A binder for this site must cover exposed hydrophobic side chains while accommodating the charges and backbone polar groups around them. The site belongs to a CoA-binding protein from Flavobacteriales, and the binder is a helical miniprotein of 73 residues. All structures and binding effects described here are computed, and none has been measured.

Target sequence: MKEKVMVLGASENSSRYSYKAILKLNEYGHQVFAIGKKAGEVRGVSVKTIFPTHKIDTISIYLNLSNQKEYYERILDLEPNRIIFNPGAENEELFNLAKSQNIDVINACTLVMLSLGVF

Starting binder: NFFEEFLKEPPDEENFDKLEEFPKELLKRKPDDKELKRKAAEVHSMYFQVIENPEKREAFVEKLYKIRKEIEQ

The predicted pose of the binder on its target:
């Protein structure tokens, strides 16, 4: 099933897993909304600094715990169906807050999920 | 269940072969089981995280992709 996916922590640095995830998500037909600290572009996908205002099915987080704190309200207000905390982005506080609001939460690597076909 | 056994122990590179065969067998039997997919995602992500060698990480991902293609045929 194809989703609207926000990648939080996007960057134009091609060595980052967030960069690779944007490419792979797009390759698999998902609609990708890349959010980072600086506006830019990843192979045709715009990187923006402002959250979308429409429904997002999955947020894939690549920010460490410290850098996630400024986004808590915006993430929860977006009311995604799912949040994926990628390796290095584990955050028990946000995980539990989102779970308490019936958001599906998982600690997993988006690239692994896509490769295995269990996204 | 099989995933629970894997989750009881720290990830071990020597168990990679079991992970390769595991998702193929289970997902063929229950292709729409959301909980099974979730557990597969968690276990394989844990194994991916412990791989320090970049070349072995890429090989691991390629194995997952091959498994996916076999299931989708």
């Amino acid at each position: 099933m194809k989703e609207k996916v926000m990648v939080l922590g996007a960057s134009e640095n091609s060595s980052r897993y967030s960069y690779k995830a944007i490419l792979k998500l797009n390759e698999y037909g998902h609609q990708v909304f890349a959010i980072g600290k600086k506006a830019g572009e990843v192979r045709g996908v715009s990187v923006k600094t402002i959250f979308p205002t429409h429904k997002i099915d999955t947020i894939s987080i690549y920010l460490n715990l410290s850098n996630q704190k400024e986004y808590y309200e915006r993430i929860l207000d977006l009311e995604p169906n799912r949040i994926i905390f990628n390796p290095g982005a584990e955050n028990e506080e946000l995980f539990n807050l989102a779970k308490s609001q019936n958001i599906d939460v998982i600690n997993a690597c988006t690239l692994v999920m896509l490769s295995l076909g269990v996204f | 269940n099989f995933f629970e056994e894997f989750l009881k122990e720290p990830p071990d590179e020597e168990n990679f072969d079991k992970l390769e065969e595991f998702p193929k067998e289970l997902l063929k039997r229950k292709p729409d089981d959301k909980e099974l997919k979730r557990k597969a995602a968690e276990v394989h992500s844990m194994y991916f995280q412990v791989i320090e060698n970049p070349e072995k990480r890429e090989a691991f991902v390629e194995k997952l992709y091959k498994i996916r293609k076999e299931i989708e045929q």

Binder helix 3 lies along the target from I106 to V118, while helix 4 meets target Y28 and the segment around L116. Each mutant is compared with the parent sequence, meaning the best design up to that point. All mutations are in the binder.

## Mutant 1: E58->Q

E58, in helix 4, only grazes target K20. For the E58->Q variant, predicted affinity declines sharply. No reliable binding pose emerges, and the parent stays. The amide removes a negative charge near a lysine, but so faint a contact does not explain so large a loss.

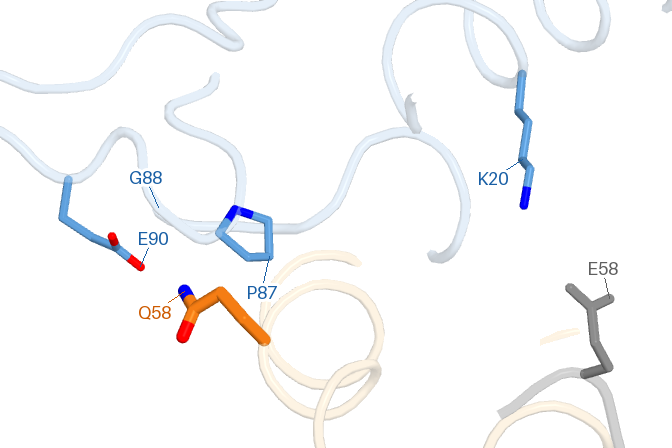
E58->Q laid onto the parent's pose, with the old side chain gray, the new one orange, and target K20, P87, G88 and E90 blue. Dashes in these pictures mark polar contacts in a single prediction; some don't hold up in repeat predictions, and the text doesn't count them.

## Mutant 2: Y65->E

Y65, in helix 4, rests against target Y28. With Y65->E, the design is predicted to bind better than the parent sequence, and the mutation is kept. The glutamate forms a salt bridge with target K24 and contacts S115, while binder R68 moves its hydrogen bond from the backbone of target L114 to that of S115. The charge pair is probably worth more than the aromatic contact it replaces.

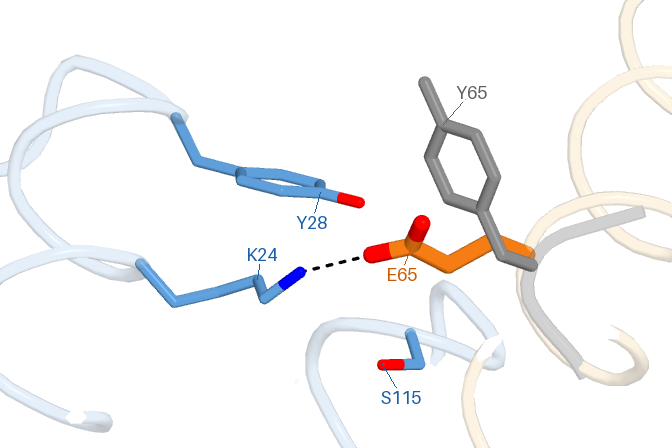
Y65->E with target K24, Y28 and S115.

## Mutant 3: K37->Q

K37, in helix 3, lies against target V118. Computed affinity after K37->Q is greatly reduced. The binder cannot be placed with confidence, so no contacts are available to explain the loss. The parent keeps its lysine.

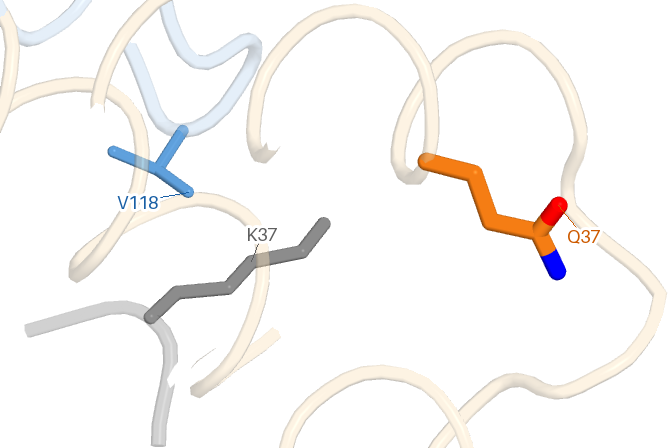
K37->Q laid onto the parent's pose beside target V118.

## Mutant 4: L27->A

L27, in helix 2, lightly touches target L116 and V118. For the L27->A variant, modelled affinity falls steeply. The complex has no dependable arrangement, and the mutation is dropped. Leucine may support the binder's own packing beside this hydrophobic patch, a role for which alanine is too small.

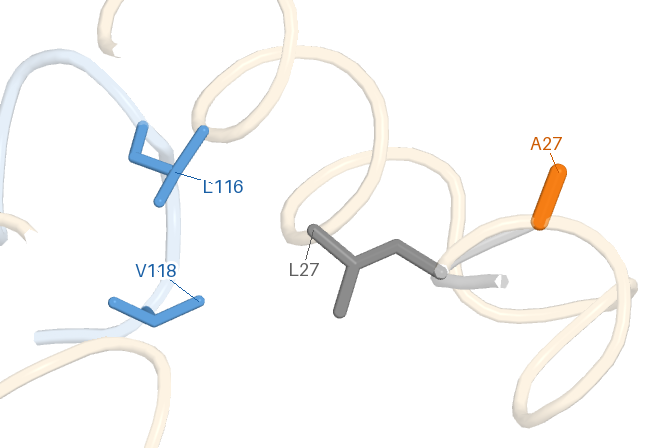
L27->A laid onto the parent's pose near target L116 and V118.

## Mutant 5: A40->W/L64->V

A40, in helix 3, just reaches target L116, and L64, in helix 4, contacts target S115. This pair is expected to give a far poorer binder than the parent sequence and is discarded. Both new side chains meet target L116, but binder A41 loses target M113. The bulky tryptophan could crowd the interface, or the β-branched valine could weaken its helix; the two effects cannot be separated.

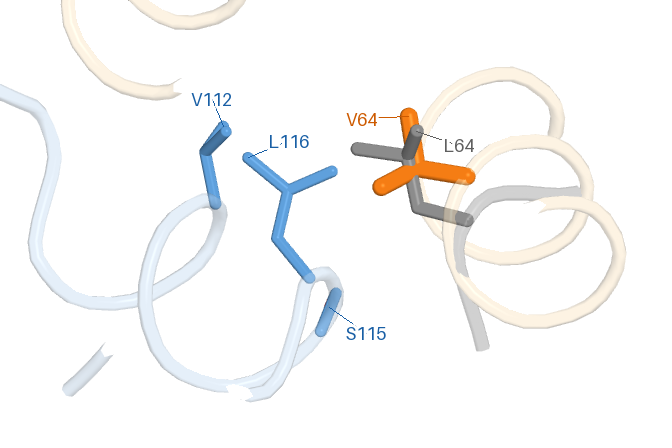
L64->V with target V112, S115 and L116.

## Mutant 6: L27->K

L27->K puts a charge in place of the helix 2 leucine bordering target L116 and V118. Predicted affinity is much reduced, so leucine stays. The pose shifts, and the lysine contacts target L116 and hydrogen-bonds to the backbone of S115. Other contacts appear nearby, but binder R38 loses its salt bridge to target D104 and its hydrogen bond to the V105 backbone. Together with the alanine result, this suggests that position 27 needs nonpolar bulk.

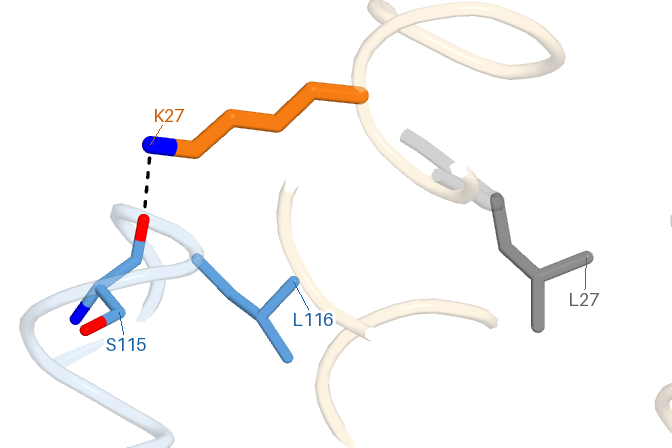
L27->K near target S115 and L116, with the old binder laid onto the new pose.

## Mutant 7: F48->W/E65->L

F48, in helix 3, sits among target Y17, C109 and V112, while E65 pairs with target K24. For this double mutant, computed affinity declines severely. No credible pose is found, and the parent stands. Leucine cannot form the salt bridge, which is a plausible cause, although this mutant alone cannot exclude an effect of the larger ring.

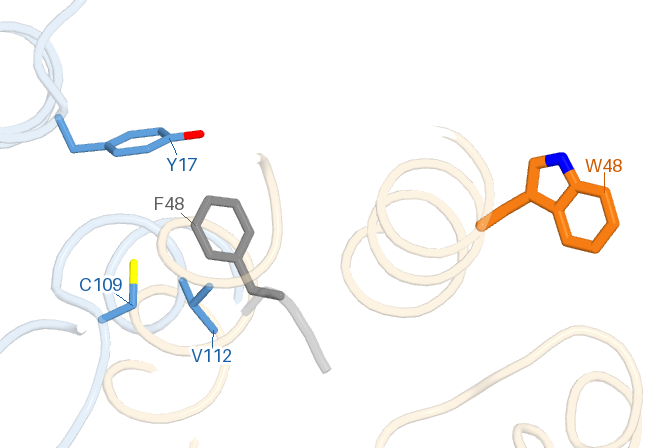
F48->W laid onto the parent's pose among target Y17, C109 and V112.

## Mutant 8: D12->K

D12 lies in a binder loop and makes no lasting contact with the target. D12->K gives a better predicted binder than the parent sequence and is carried forward. The lysine has no steady partner either, though binder R68 gains contact with target S115. The charge reversal may act indirectly, but the contacts do not show how.

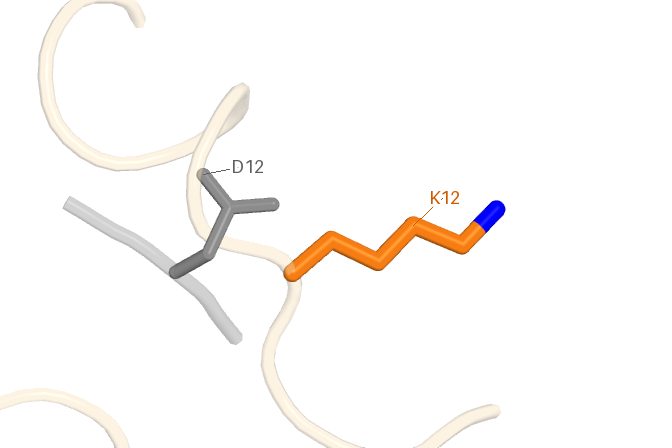
D12->K, with no target residue near enough to draw.

## Mutant 9: E42->N

E42, in helix 3, leans on target I106. Modelled affinity after E42->N is reduced, and glutamate is retained. Asparagine only brushes target I106 and N107, and binder L64 loses target L116. The extra methylene of glutamate probably supplies the reach needed here, since a charged residue can also pack through its carbon stem.

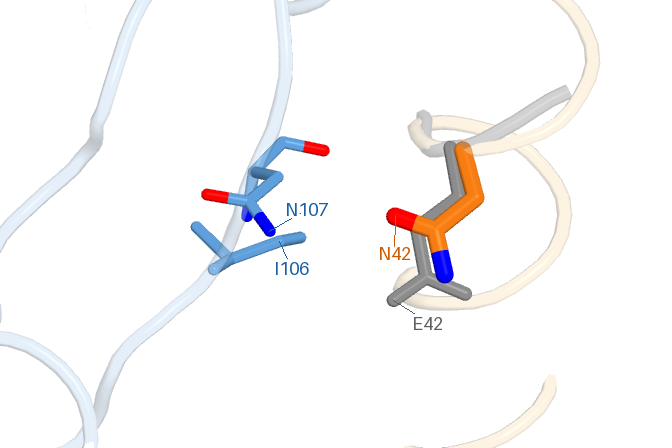
E42->N with target I106 and N107.

## Mutant 10: A41->L/I67->L

A41, in helix 3, contacts target M113, and I67, in helix 4, skims target L116. For this variant, predicted affinity drops sharply. Its pose is uncertain, and neither mutation is kept. Leucine may be too large for the space that alanine occupies, but the change at position 67 could also contribute.

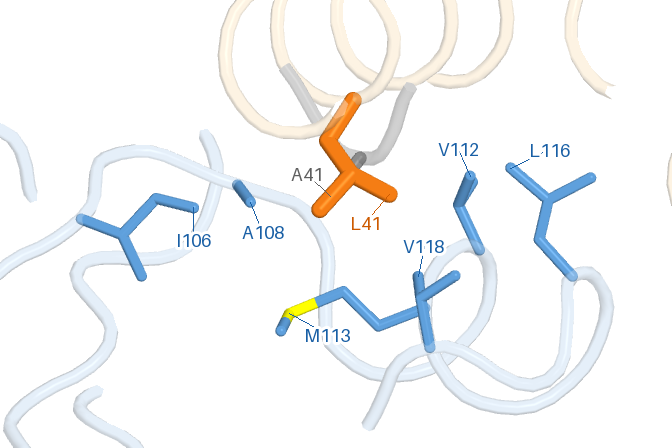
A41->L with target I106, A108, V112, M113, L116 and V118.

## Mutant 11: F48->W/L64->M

F48 touches target Y17, C109 and V112, and L64 touches target S115 and L116. The mutant is predicted to bind about as well as the parent sequence, which remains in place. Tryptophan keeps the ring's contacts and adds target P87, while methionine keeps those of leucine. The larger ring thus appears tolerable, casting more suspicion on E65->L in mutant 7.

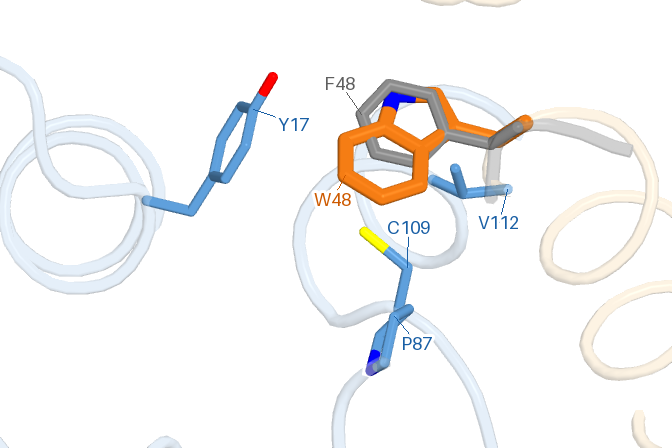
F48->W with target Y17, P87, C109 and V112.

## Mutant 12: H44->I/E65->R

H44, in helix 3, lies on target L116, and E65 bridges to target K24. Expected affinity after both mutations is greatly reduced, and they are set aside. Isoleucine contacts target V112 and L116. The new arginine brings a positive charge close to target K24 and hydrogen-bonds to Y28, while binder R68 loses its hold on that tyrosine. Repulsion and competition are likely causes, though the isoleucine may share responsibility.

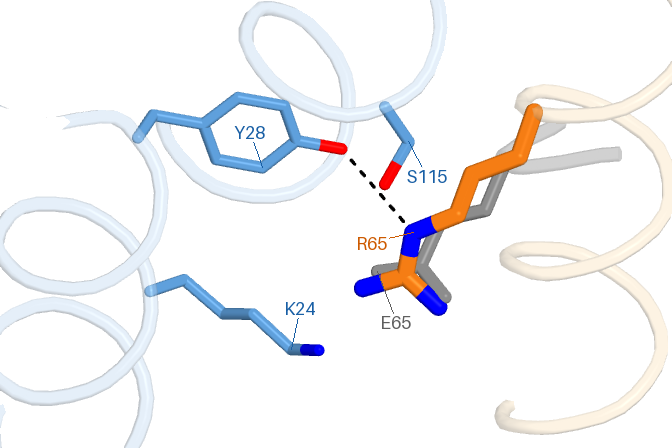
E65->R with target K24, Y28 and S115.

## Mutant 13: A40->P/R68->L

A40 is at the edge of target L116. R68, in helix 4, hydrogen-bonds to target Y28 and spans S115, L116 and G117. For this variant, computed affinity declines steeply. No trustworthy complex results, and the parent is unchanged. Proline probably disrupts helix 3, and leucine cannot make arginine's hydrogen bonds; either might suffice.

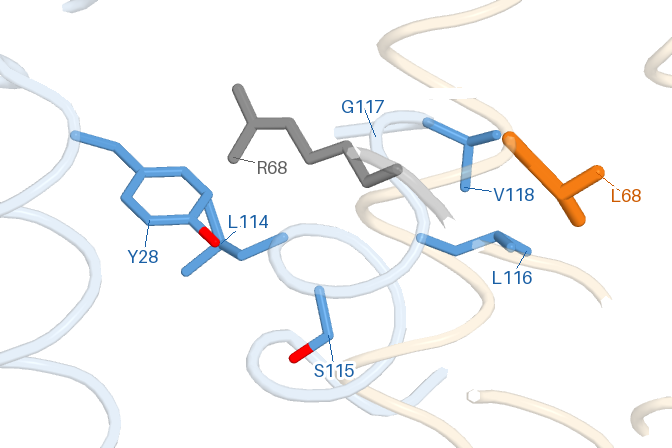
R68->L laid onto the parent's pose near target Y28 and L114 through V118.

## Mutant 14: P23->L/H44->L

In the current parent, P23 of helix 2 has no stable target contact, and H44 rests on target L116. The double mutant is a better predicted binder and becomes the parent sequence. L44 keeps the contact with target L116, which L23 touches lightly. Binder F48 gains target P87, while binder A41, R57 and L64 lose interactions with target M113, Y17 and L116, respectively. Leucine may suit the nonpolar patch better than histidine, and removing proline may steady helix 2, but neither effect is isolated.

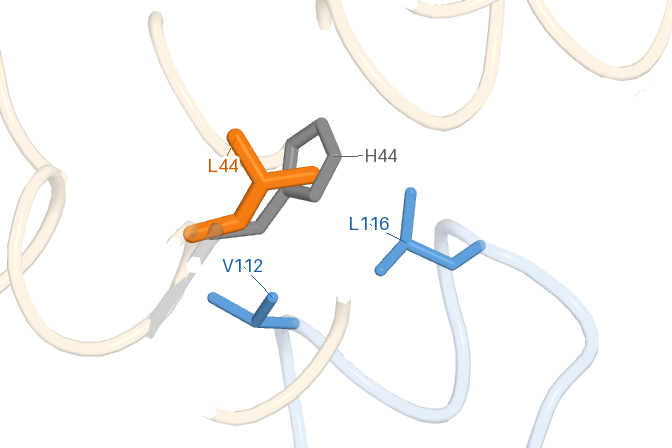
H44->L with target V112 and L116.

## Mutant 15: K37->Q/E58->V

K37 contacts target V118, and E58 now forms a salt bridge with target K20. Predicted affinity after these mutations is improved, and both are kept. Glutamine still meets target V118, valine lies against K20, and binder L64 trades target V112 for L116.

K37->Q alone is strongly disfavored in mutant 3, so its effect apparently depends on the surrounding sequence. Position 58 evidently need not be charged in this setting. Valine may suit the lysine's hydrocarbon stem better than the polar glutamine of mutant 1, although it cannot be credited separately.

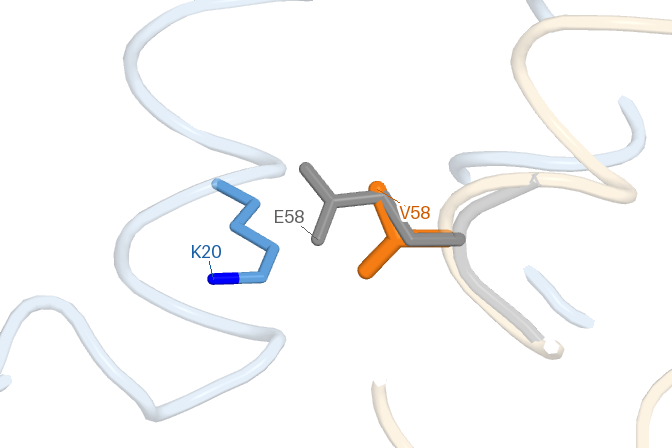
E58->V with target K20.

## Mutant 16: Q37->L/L44->V

In helix 3, Q37 touches target V118 and L44 touches target L116. For this variant, modelled affinity declines, and the parent is retained. L37 still meets target V118, but V44 contacts V112 instead of L116. Binder E65 and R68 gain contacts, while binder F48 loses target P87 and binder V61 loses its backbone hydrogen bond to target S115. The shorter, β-branched valine may seat the helix differently, though position 37 could also matter.

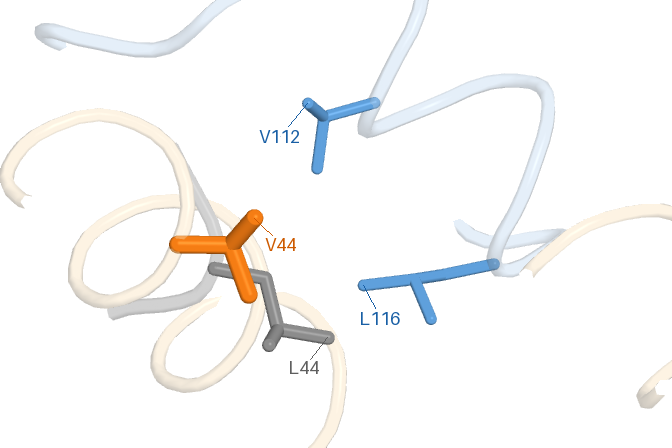
L44->V with target V112 and L116.

## What the target asks of a binder

The best design is mutant 15, which carries D12->K/P23->L/K37->Q/H44->L/E58->V/Y65->E. It has a confidently modelled interface and is predicted to bind far better than the start.

Final sequence: NFFEEFLKEPPKEENFDKLEEFLKELLKRKPDDKELQRKAAEVLSMYFQVIENPEKRVAFVEKLEKIRKEIEQ

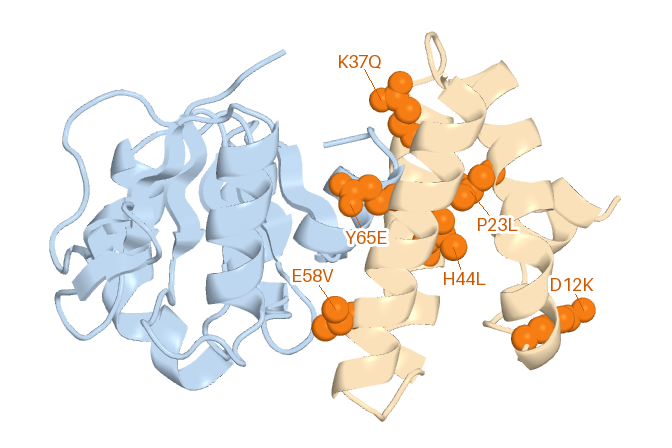
The final complex, with the target pale blue, the binder pale orange, and side chains that differ from the start as orange spheres.

The predictions favor a nonpolar center, with binder leucines 44 and 64 on target L116 and an aromatic ring at 48 among target Y17, P87, C109 and V112. Along helix 3, the long side chains of binder R38 and E42 cover target I106, while R38 and binder S45 hydrogen-bond to the target backbone. On helix 4, the clearest preference is for glutamate at 65 opposite target K24, beside an arginine at 68 that bonds to target Y28 and the S115 backbone. Binder Q37 and V58 are favored together at the edges, as is lysine at 12 away from the interface.

The predictions argue against shrinking or charging binder L27 and against shortening E42. With less certainty, because the evidence comes from paired mutations, they also disfavor bulk at 40 or 41, proline at 40, β-branched residues at 44 or 64, a positive or nonpolar residue at 65, and loss of the arginine at 68.